Side-chain substitutions in a minibinder against a Geomicrobium phosphoglycerate mutase family 2 protein

The target was a phosphoglycerate mutase family 2 protein from Geomicrobium, with the sequence: MSTSCYFIRHAHATYSDDERNRSLSSVGRIQSEAIAKQFESIKVDQIVSSPYHRAIQTIKPLAKQKGLSVQLEDAFRERESGLGFEPNFEEKIKALWENPDLYYGSGESNGQAQRRGQAATKQLIEAHENKSIVIATHGNLLTLILSTYDPSFTFESWRMMPMPAIYKVIVSKTQVEIKAIDLS

The starting design was a minibinder of 70 residues: MKKLIKKLRKKARKKVREEDASFVDENIPSFNKLFNKRAKEMLEKGLMPDLNLKNALKIGEEVRFFLRAG

Backbone model:
Amino acid sequence: MSTSCYFIRHAHATYSDDERNRSLSSVGRIQSEAIAKQFESIKVDQIVSSPYHRAIQTIKPLAKQKGLSVQLEDAFRERESGLGFEPNFEEKIKALWENPDLYYGSGESNGQAQRRGQAATKQLIEAHENKSIVIATHGNLLTLILSTYDPSFTFESWRMMPMPAIYKVIVSKTQVEIKAIDLS
Amino acid sequence: MKKLIKKLRKKARKKVREEDASFVDENIPSFNKLFNKRAKEMLEKGLMPDLNLKNALKIGEEVRFFLRAG
């Protein structure tokens, strides 16, 4: 008795200050089609996504291929750092990883983001025994969720994570398996 | 000064492209905008007296990191 969760970091997106609504680049749209192709022979019972446009766009071709609607789940939105493009940005982001209770301004801590992502994941797993779920999300949040199962996921894991990335997480009563899936 | 900034920005962008496979042509406009913003900010605040290759490469890495952060 197990649940398979396929977490997907969104494909390449254009930059804009409109974090919620910035969209995939043309490369990102090609990558979204490649994601759908990767799942051609993989059973998918439900598709869940961050409400952020780039995450939705990443799994839209997959949703069409499977004939599934996309359920929006706010808990899978990116960790809000409270930072813009400012001096020492990398050092400040690293500090969030080193101190889970640290937050800047109106942002959230890594601990807060992790707890909301973990809780939403747990609810999905409990509702989907012997099923497969796709979850479209973002780099920091994905890494924080993975670290609840495997503490070797760290700041460096996030720094080195591909865009897009797919992690298959198989949760049973006795163990959790995590496997990165290469796009080919 | 503007000609120098453009030259050093191009060198910084080249290094980022060589070291980060996820950096694509569609990143170039954002890279240039953010690079110019940071370089101007650092000069205006006296955080560097002149833009040189070392500082340009550092700014390039800051921009790369930021563009990947979301």

The site on the target combined a largely aromatic surface, formed by Tyr15, Phe85, Phe89, Ile93, Phe155 and Trp158, with a polar pocket that included Arg9, His10 and Arg54. The binder laid Val63, Phe65, Phe66 and Leu67 of its third helix against the aromatic surface and extended its C-terminal tail into the pocket. Its second helix ran from a patch made by target His12, Ser25, Ser26 and Val27 to the target loop bearing Phe85 and Pro87.

All structures and outcomes were computed, so statements about binding express the predicted quality of the interface and rest on no experiment. Each variant was made from, and compared with, the best design up to that point, called the reference. The starting design was the first reference.

1. Val63Arg replaced a valine in the binder's third helix that rested against target Phe85. The variant was a far poorer predicted binder and was set aside. No bound arrangement could be modelled reliably, so the contacts of the arginine were unknown. A long, charged side chain was probably ill suited to a place where a compact hydrocarbon had met an aromatic ring, since shielding a charge from water is costly.

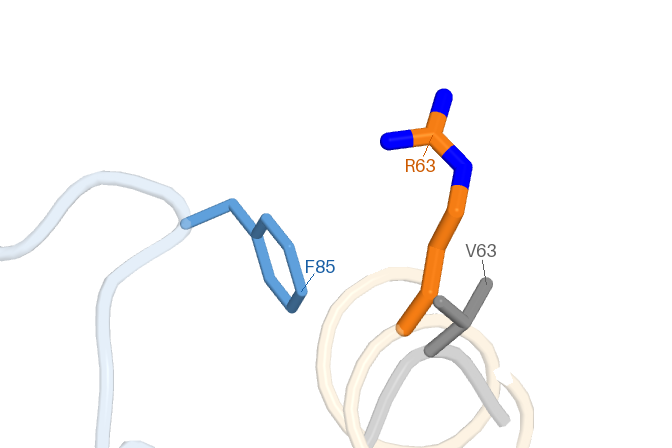
Val63Arg beside target Phe85, with the old side chain in gray, the new one in orange and the target residue in blue. The close-ups each come from a single predicted structure, whose polar contacts are dashed; a bond that most other predictions lack is treated as absent in the text.

2. Glu41Arg reversed the charge of a second-helix residue that had no consistent contact with the target. Predicted affinity was about the same, and the reference was kept. The arginine reached target Pro87, while binder Arg38 lost its own contact with that proline. One arginine appeared simply to have taken over from another.

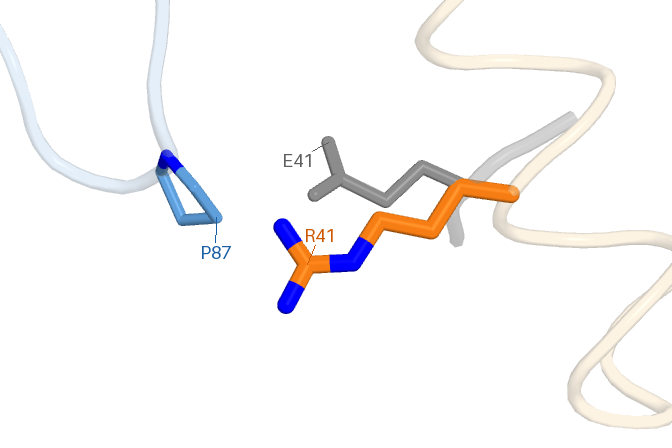
Glu41Arg, shown with target Pro87.

3. Ala69Arg altered the binder's tail, where the alanine touched target Phe89 and Trp158 and hydrogen-bonded through its backbone to target Asn140. The variant came out level in the prediction and was not adopted. Arg69 kept the Phe89 and Asn140 interactions, exchanged Trp158 for target Tyr15, and formed a salt bridge with target Glu19. The backbone of binder Gly70 also changed partners. Any benefit from the salt bridge may have been offset by the lost tryptophan contact and the nearby positive charge of target Arg22.

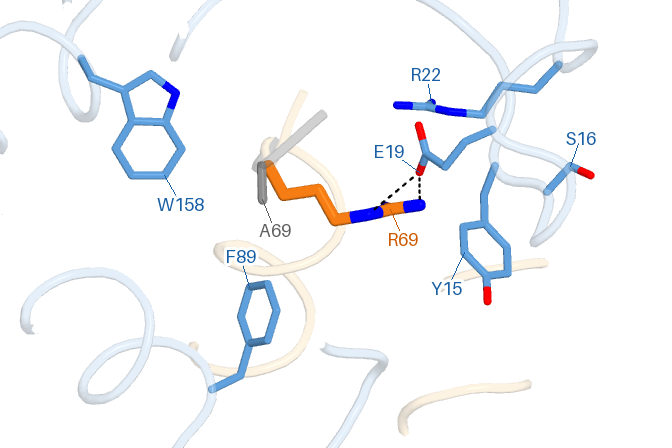
Ala69Arg among target Tyr15, Glu19, Arg22, Phe89 and Trp158.

4. Phe66Tyr added a hydroxyl to a third-helix ring that lay among target Tyr15, Gly84, Phe85 and Phe89. The prediction scarcely distinguished the variant from the reference, which stayed in place. Tyrosine preserved all of those contacts and added a hydrogen bond to Tyr15. The ring seemed to be what mattered, as a hydroxyl that trades water for a protein partner often gains little overall.

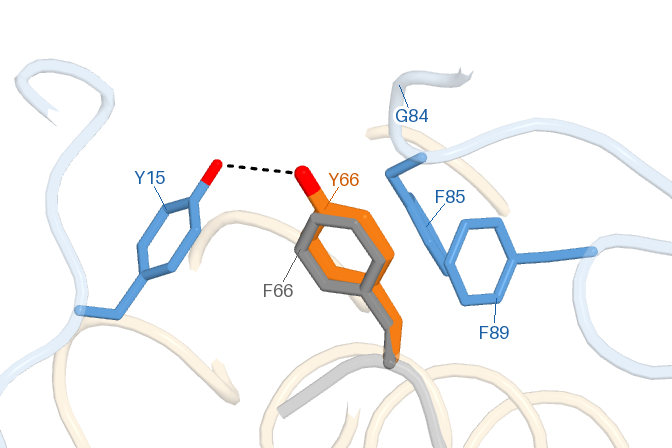
Phe66Tyr with target Tyr15, Gly84, Phe85 and Phe89.

5. Val63Tyr put an aromatic ring in place of the valine next to target Phe85. Predicted affinity was lower, and the valine was retained. The tyrosine still met Phe85, but distant contacts shifted. Binder Val24 and Asn27 lost their hold on target His12, and binder Glu26 lost its hydrogen bond to the backbone of target Val27. New contacts appeared, including binder Phe23 against His12 and a salt bridge from binder Lys33 to target Asp17. Taken with Val63Arg, this suggested that a large side chain here disturbed the seating of the whole binder.

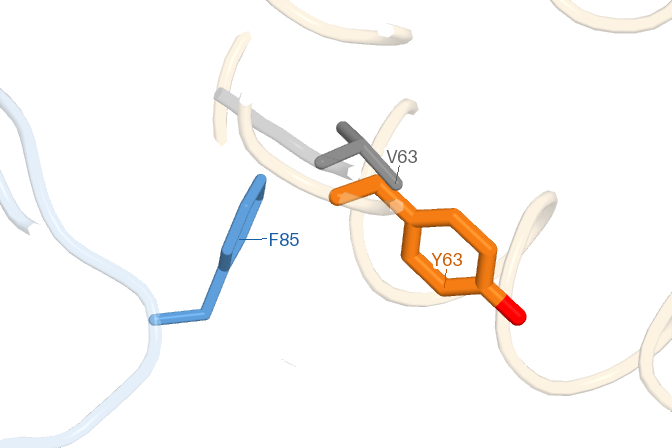
Val63Tyr next to target Phe85.

6. Glu26Lys reversed a charge near the start of the second helix. The glutamate lay against target Ser25 and Ser26, hydrogen-bonding to the Ser26 side chain and to the target backbone at Ser26 and Val27. This variant came out behind in the prediction and was dropped. The lysine touched target His12 and Val27 but made none of those hydrogen bonds, and several other contacts rearranged. A carboxylate can accept hydrogen bonds from backbone amides whereas an ammonium group cannot, which was the likely cause of the loss.

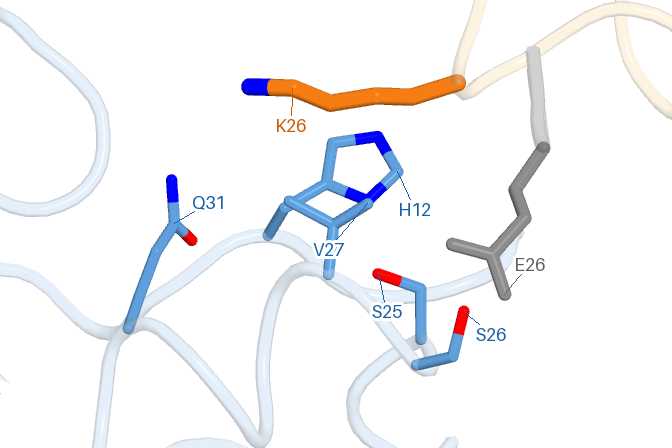
Glu26Lys with target His12, Ser25, Ser26, Val27 and Gln31.

7. Glu62Ser shortened a third-helix residue that only grazed target Phe85. Predicted binding was essentially unchanged, so the reference stood. The serine settled against Phe85, while binder Arg38 lost contact with target Pro87 and binder Glu26 lost its bond to the backbone of target Val27. The glutamate apparently contributed little that a small neutral residue could not.

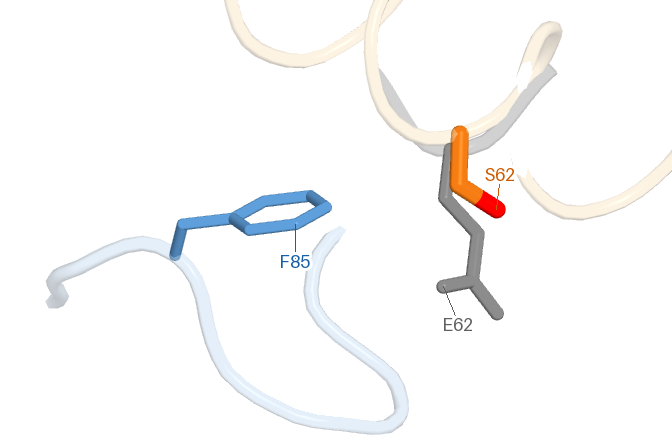
Glu62Ser beside target Phe85.

8. Glu62Tyr exchanged the same glutamate, at the fringe of target Phe85, for a bulky aromatic residue. The result was a poorer predicted binder, which was not carried forward. The tyrosine lay against target Phe85 and Phe89 and hydrogen-bonded to the backbone of target Glu86. These apparently favorable contacts did not explain the outcome, and they showed that a more extensive interface need not be a better one in the prediction.

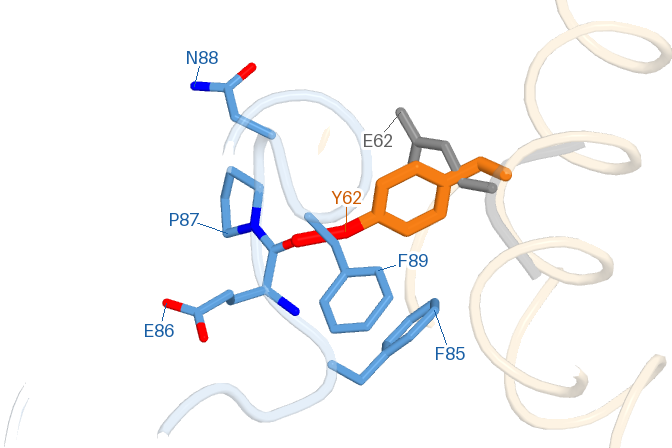
Glu62Tyr alongside the target segment from Phe85 to Phe89.

9. Phe66Ser removed the ring that touched target Tyr15, Gly84, Phe85 and Phe89, leaving a small polar side chain. Predicted affinity was far lower, and the substitution was discarded. The modelling gave no dependable placement of the binder. Since tyrosine had been tolerated, the probable cause was the loss of a broad, flat surface able to span the gap between Tyr15 and the target's two phenylalanines.

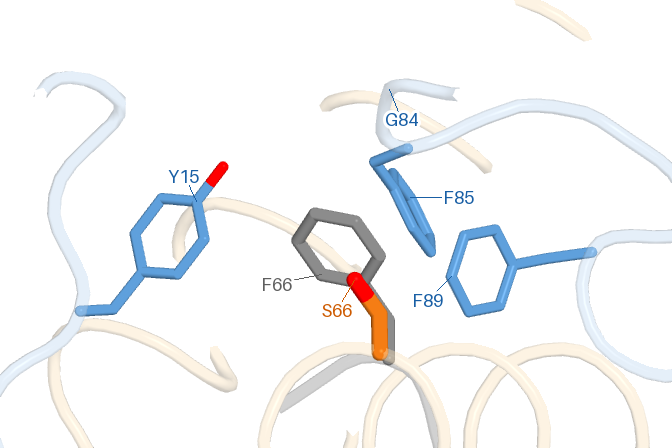
Phe66Ser among target Tyr15, Gly84, Phe85 and Phe89.

10. Ala69Lys placed a flexible cation where the alanine had met target Phe89, Trp158 and, through its backbone, Asn140. The variant was neither ahead nor behind in the prediction, and the alanine stayed. Lys69 gave up those contacts, lying instead against target Tyr15, pairing with target Glu19 and forming a backbone hydrogen bond to target Arg22. Binder Gly70 again shifted its hydrogen bonds. As with arginine, the new charge lay near that of Arg22, and gains and losses seemed to cancel.

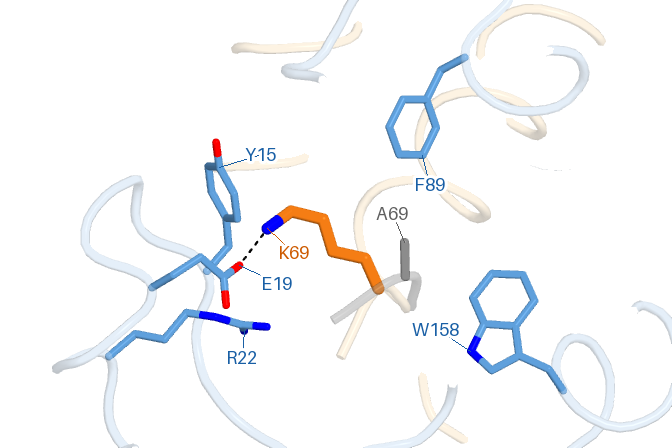
Ala69Lys with target Tyr15, Glu19, Arg22, Phe89 and Trp158.

11. Phe66Asn substituted an amide for the ring held by target Tyr15, Gly84, Phe85 and Phe89. It fell far behind the reference in the prediction and was rejected. No trustworthy model of the complex emerged. Asparagine is larger than serine and has a planar group, but it is strongly polar and much smaller than phenylalanine. The result strengthened the inference that this position needed a large ring.

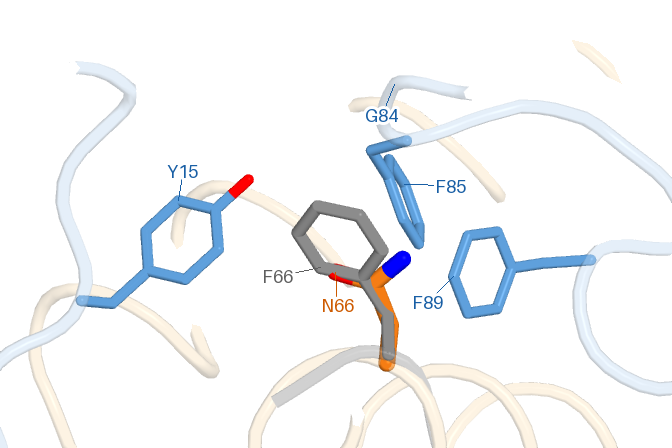
Phe66Asn, shown with target Tyr15, Gly84, Phe85 and Phe89.

12. Ala69Leu enlarged the nonpolar side chain facing target Phe89 and Trp158, on the residue whose backbone bonded to target Asn140. The variant was a poorer predicted binder, leaving the reference as it was. Leucine kept both aromatic contacts and reached target Ile93, but the backbone hydrogen bond disappeared. Lysine had lost that bond without penalty while finding other polar partners. Leucine found none, so its extra nonpolar contact may have been too little compensation.

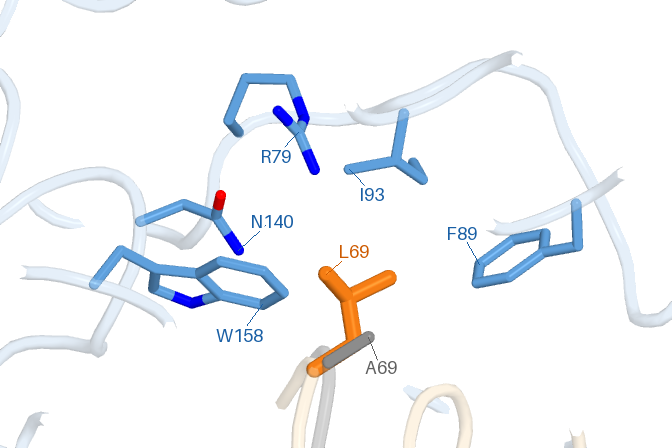
Ala69Leu among target Arg79, Phe89, Ile93, Asn140 and Trp158.

13. Leu34Val shortened a second-helix side chain that leaned on target Phe85. The prediction placed the variant behind, and leucine was kept. Valine still touched Phe85, as binder Glu62 now did too. Binder Ser30 gained a hydrogen bond to the backbone of target Tyr15, and binder Val24 parted from target His12. The contacts gave no clear explanation, although valine's shorter reach and lower helix propensity were both plausible factors.

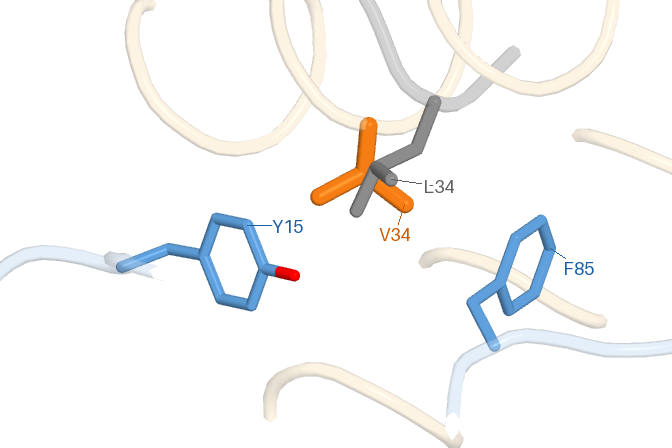
Leu34Val beside target Tyr15 and Phe85.

14. Gly70Asp gave a side chain to the binder's C-terminal residue, which had hydrogen-bonded to target His10 and Arg54 through its backbone alone. Predicted affinity was higher, and the variant became the reference. The aspartate formed salt bridges with target Arg22 and Arg54, hydrogen-bonded to His10 and touched target Glu78, while its backbone bonded to that of target Gly139. It also lay near the like charge of target Glu19. The gain probably came from occupying the pocket with a side chain capable of polar interactions, though this comparison could not separate the effect of charge from that of filling space.

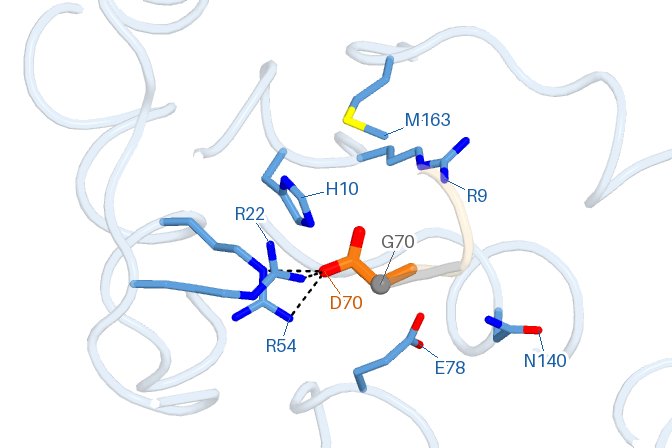
Gly70Asp with target Arg9, His10, Arg22, Arg54 and Glu78.

15. Asn27Asp, made in the design carrying Asp70, converted a second-helix amide that hydrogen-bonded to target His12 into a carboxylate of nearly the same shape. The variant came out ahead in the prediction and became the reference, with both aspartates carried forward. Asp27 kept the bond to His12. Elsewhere, binder Arg68 lost its hydrogen bond to the backbone of target Arg159, and binder Asp70 lay close to the negative charge of target Glu78. Neither change looked helpful, so the likeliest reason was that a charged acceptor made a stronger partner for the histidine.

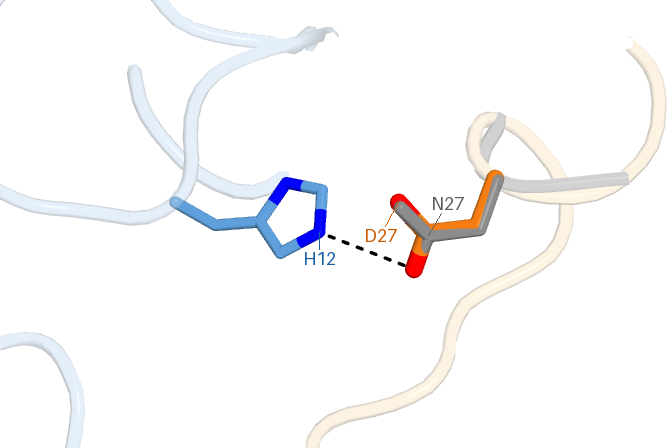
Asn27Asp next to target His12.

16. Asp70Asn removed the side-chain charge from the terminal aspartate, which paired with target Arg22 and Arg54, hydrogen-bonded to target His10, and made backbone bonds to target Arg9 and Gly139. There was no appreciable change in predicted affinity, and Asp70 remained. The asparagine used its backbone to bond with His10, Arg22 and Arg54, while it lay against target Glu19 and Glu78 and hydrogen-bonded to the former. In this pocket of mixed charge, relief from repulsion by the glutamates, together with the new bonds, may have balanced the loss of the salt bridges.

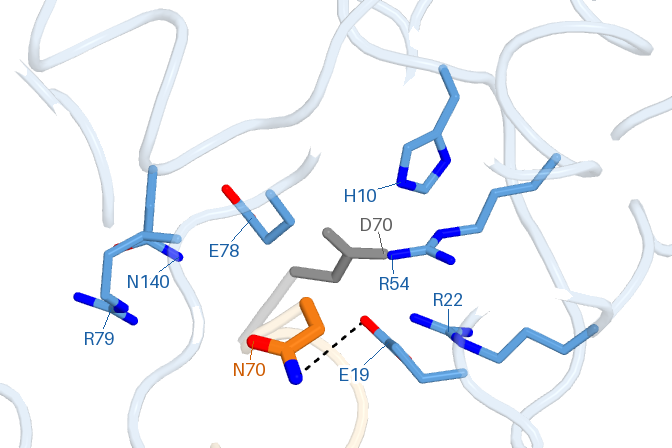
Asp70Asn among target His10, Glu19, Arg22, Arg54 and Glu78.

17. Asp70Tyr introduced a large phenolic side chain where the aspartate had engaged target Arg9, His10, Arg22, Arg54 and Gly139. The variant was a comparable predicted binder and did not displace the reference. Its backbone bonded to His10 and Arg54, as that of glycine had. The tyrosine lay against target Glu19, Ser81 and Phe89 and hydrogen-bonded to Ser81 and the backbone of target Leu83. The pocket thus appeared to offer more than one way of holding a hydrogen-bonding side chain.

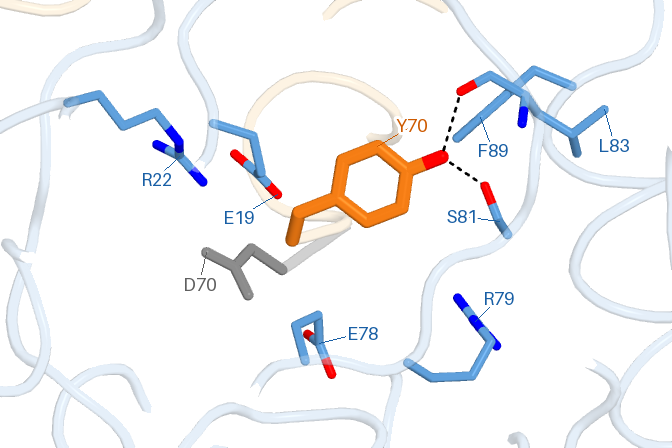
Asp70Tyr with target Glu19, Arg22, Ser81, Leu83 and Phe89.

The best design overall was variant 15, which combined Gly70Asp with Asn27Asp. It was a far better predicted binder than the starting design, and its interface was modelled with confidence. Its sequence was: MKKLIKKLRKKARKKVREEDASFVDEDIPSFNKLFNKRAKEMLEKGLMPDLNLKNALKIGEEVRFFLRAD

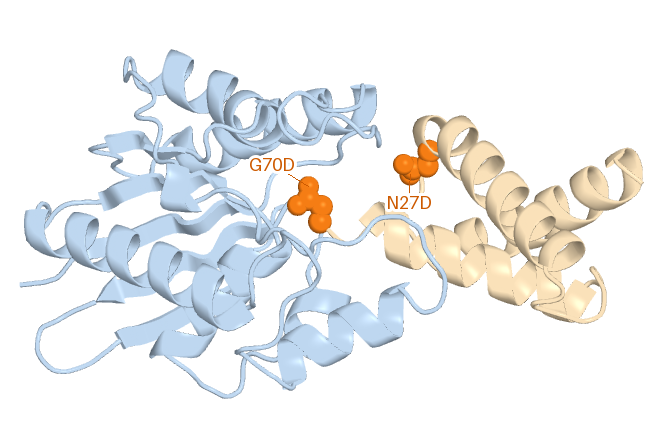
The whole final complex, with the target in pale blue, the binder in pale orange and the substituted side chains, Asp27 and Asp70, as orange spheres.

On the target's aromatic surface, the predictions favored a ring at binder position 66, either phenylalanine or tyrosine, and heavily penalized small polar replacements. Around target Phe85 they preferred the existing aliphatic fit of binder Val63 and Leu34. Large residues at binder positions 62 and 63, and valine at 34, were choices to avoid. Binder Phe65 made broad contact with target residues including Phe89, Ile93 and Trp158, but it was never varied, so its importance was inferred from the model alone.

At the polar patch, the predictions favored acidic hydrogen-bond acceptors, with binder Glu26 facing target Ser26 and Val27, and binder Asp27 facing target His12. Reversing the charge at position 26 was unfavorable. In the binder's tail, position 69 accepted alanine or a long basic residue but fared worse with leucine. Position 70 did better with a hydrogen-bonding side chain than with glycine, and asparagine and tyrosine served about as well as aspartate. The favored binder therefore kept its nonpolar contacts intact and refined the polar ones on either side of them.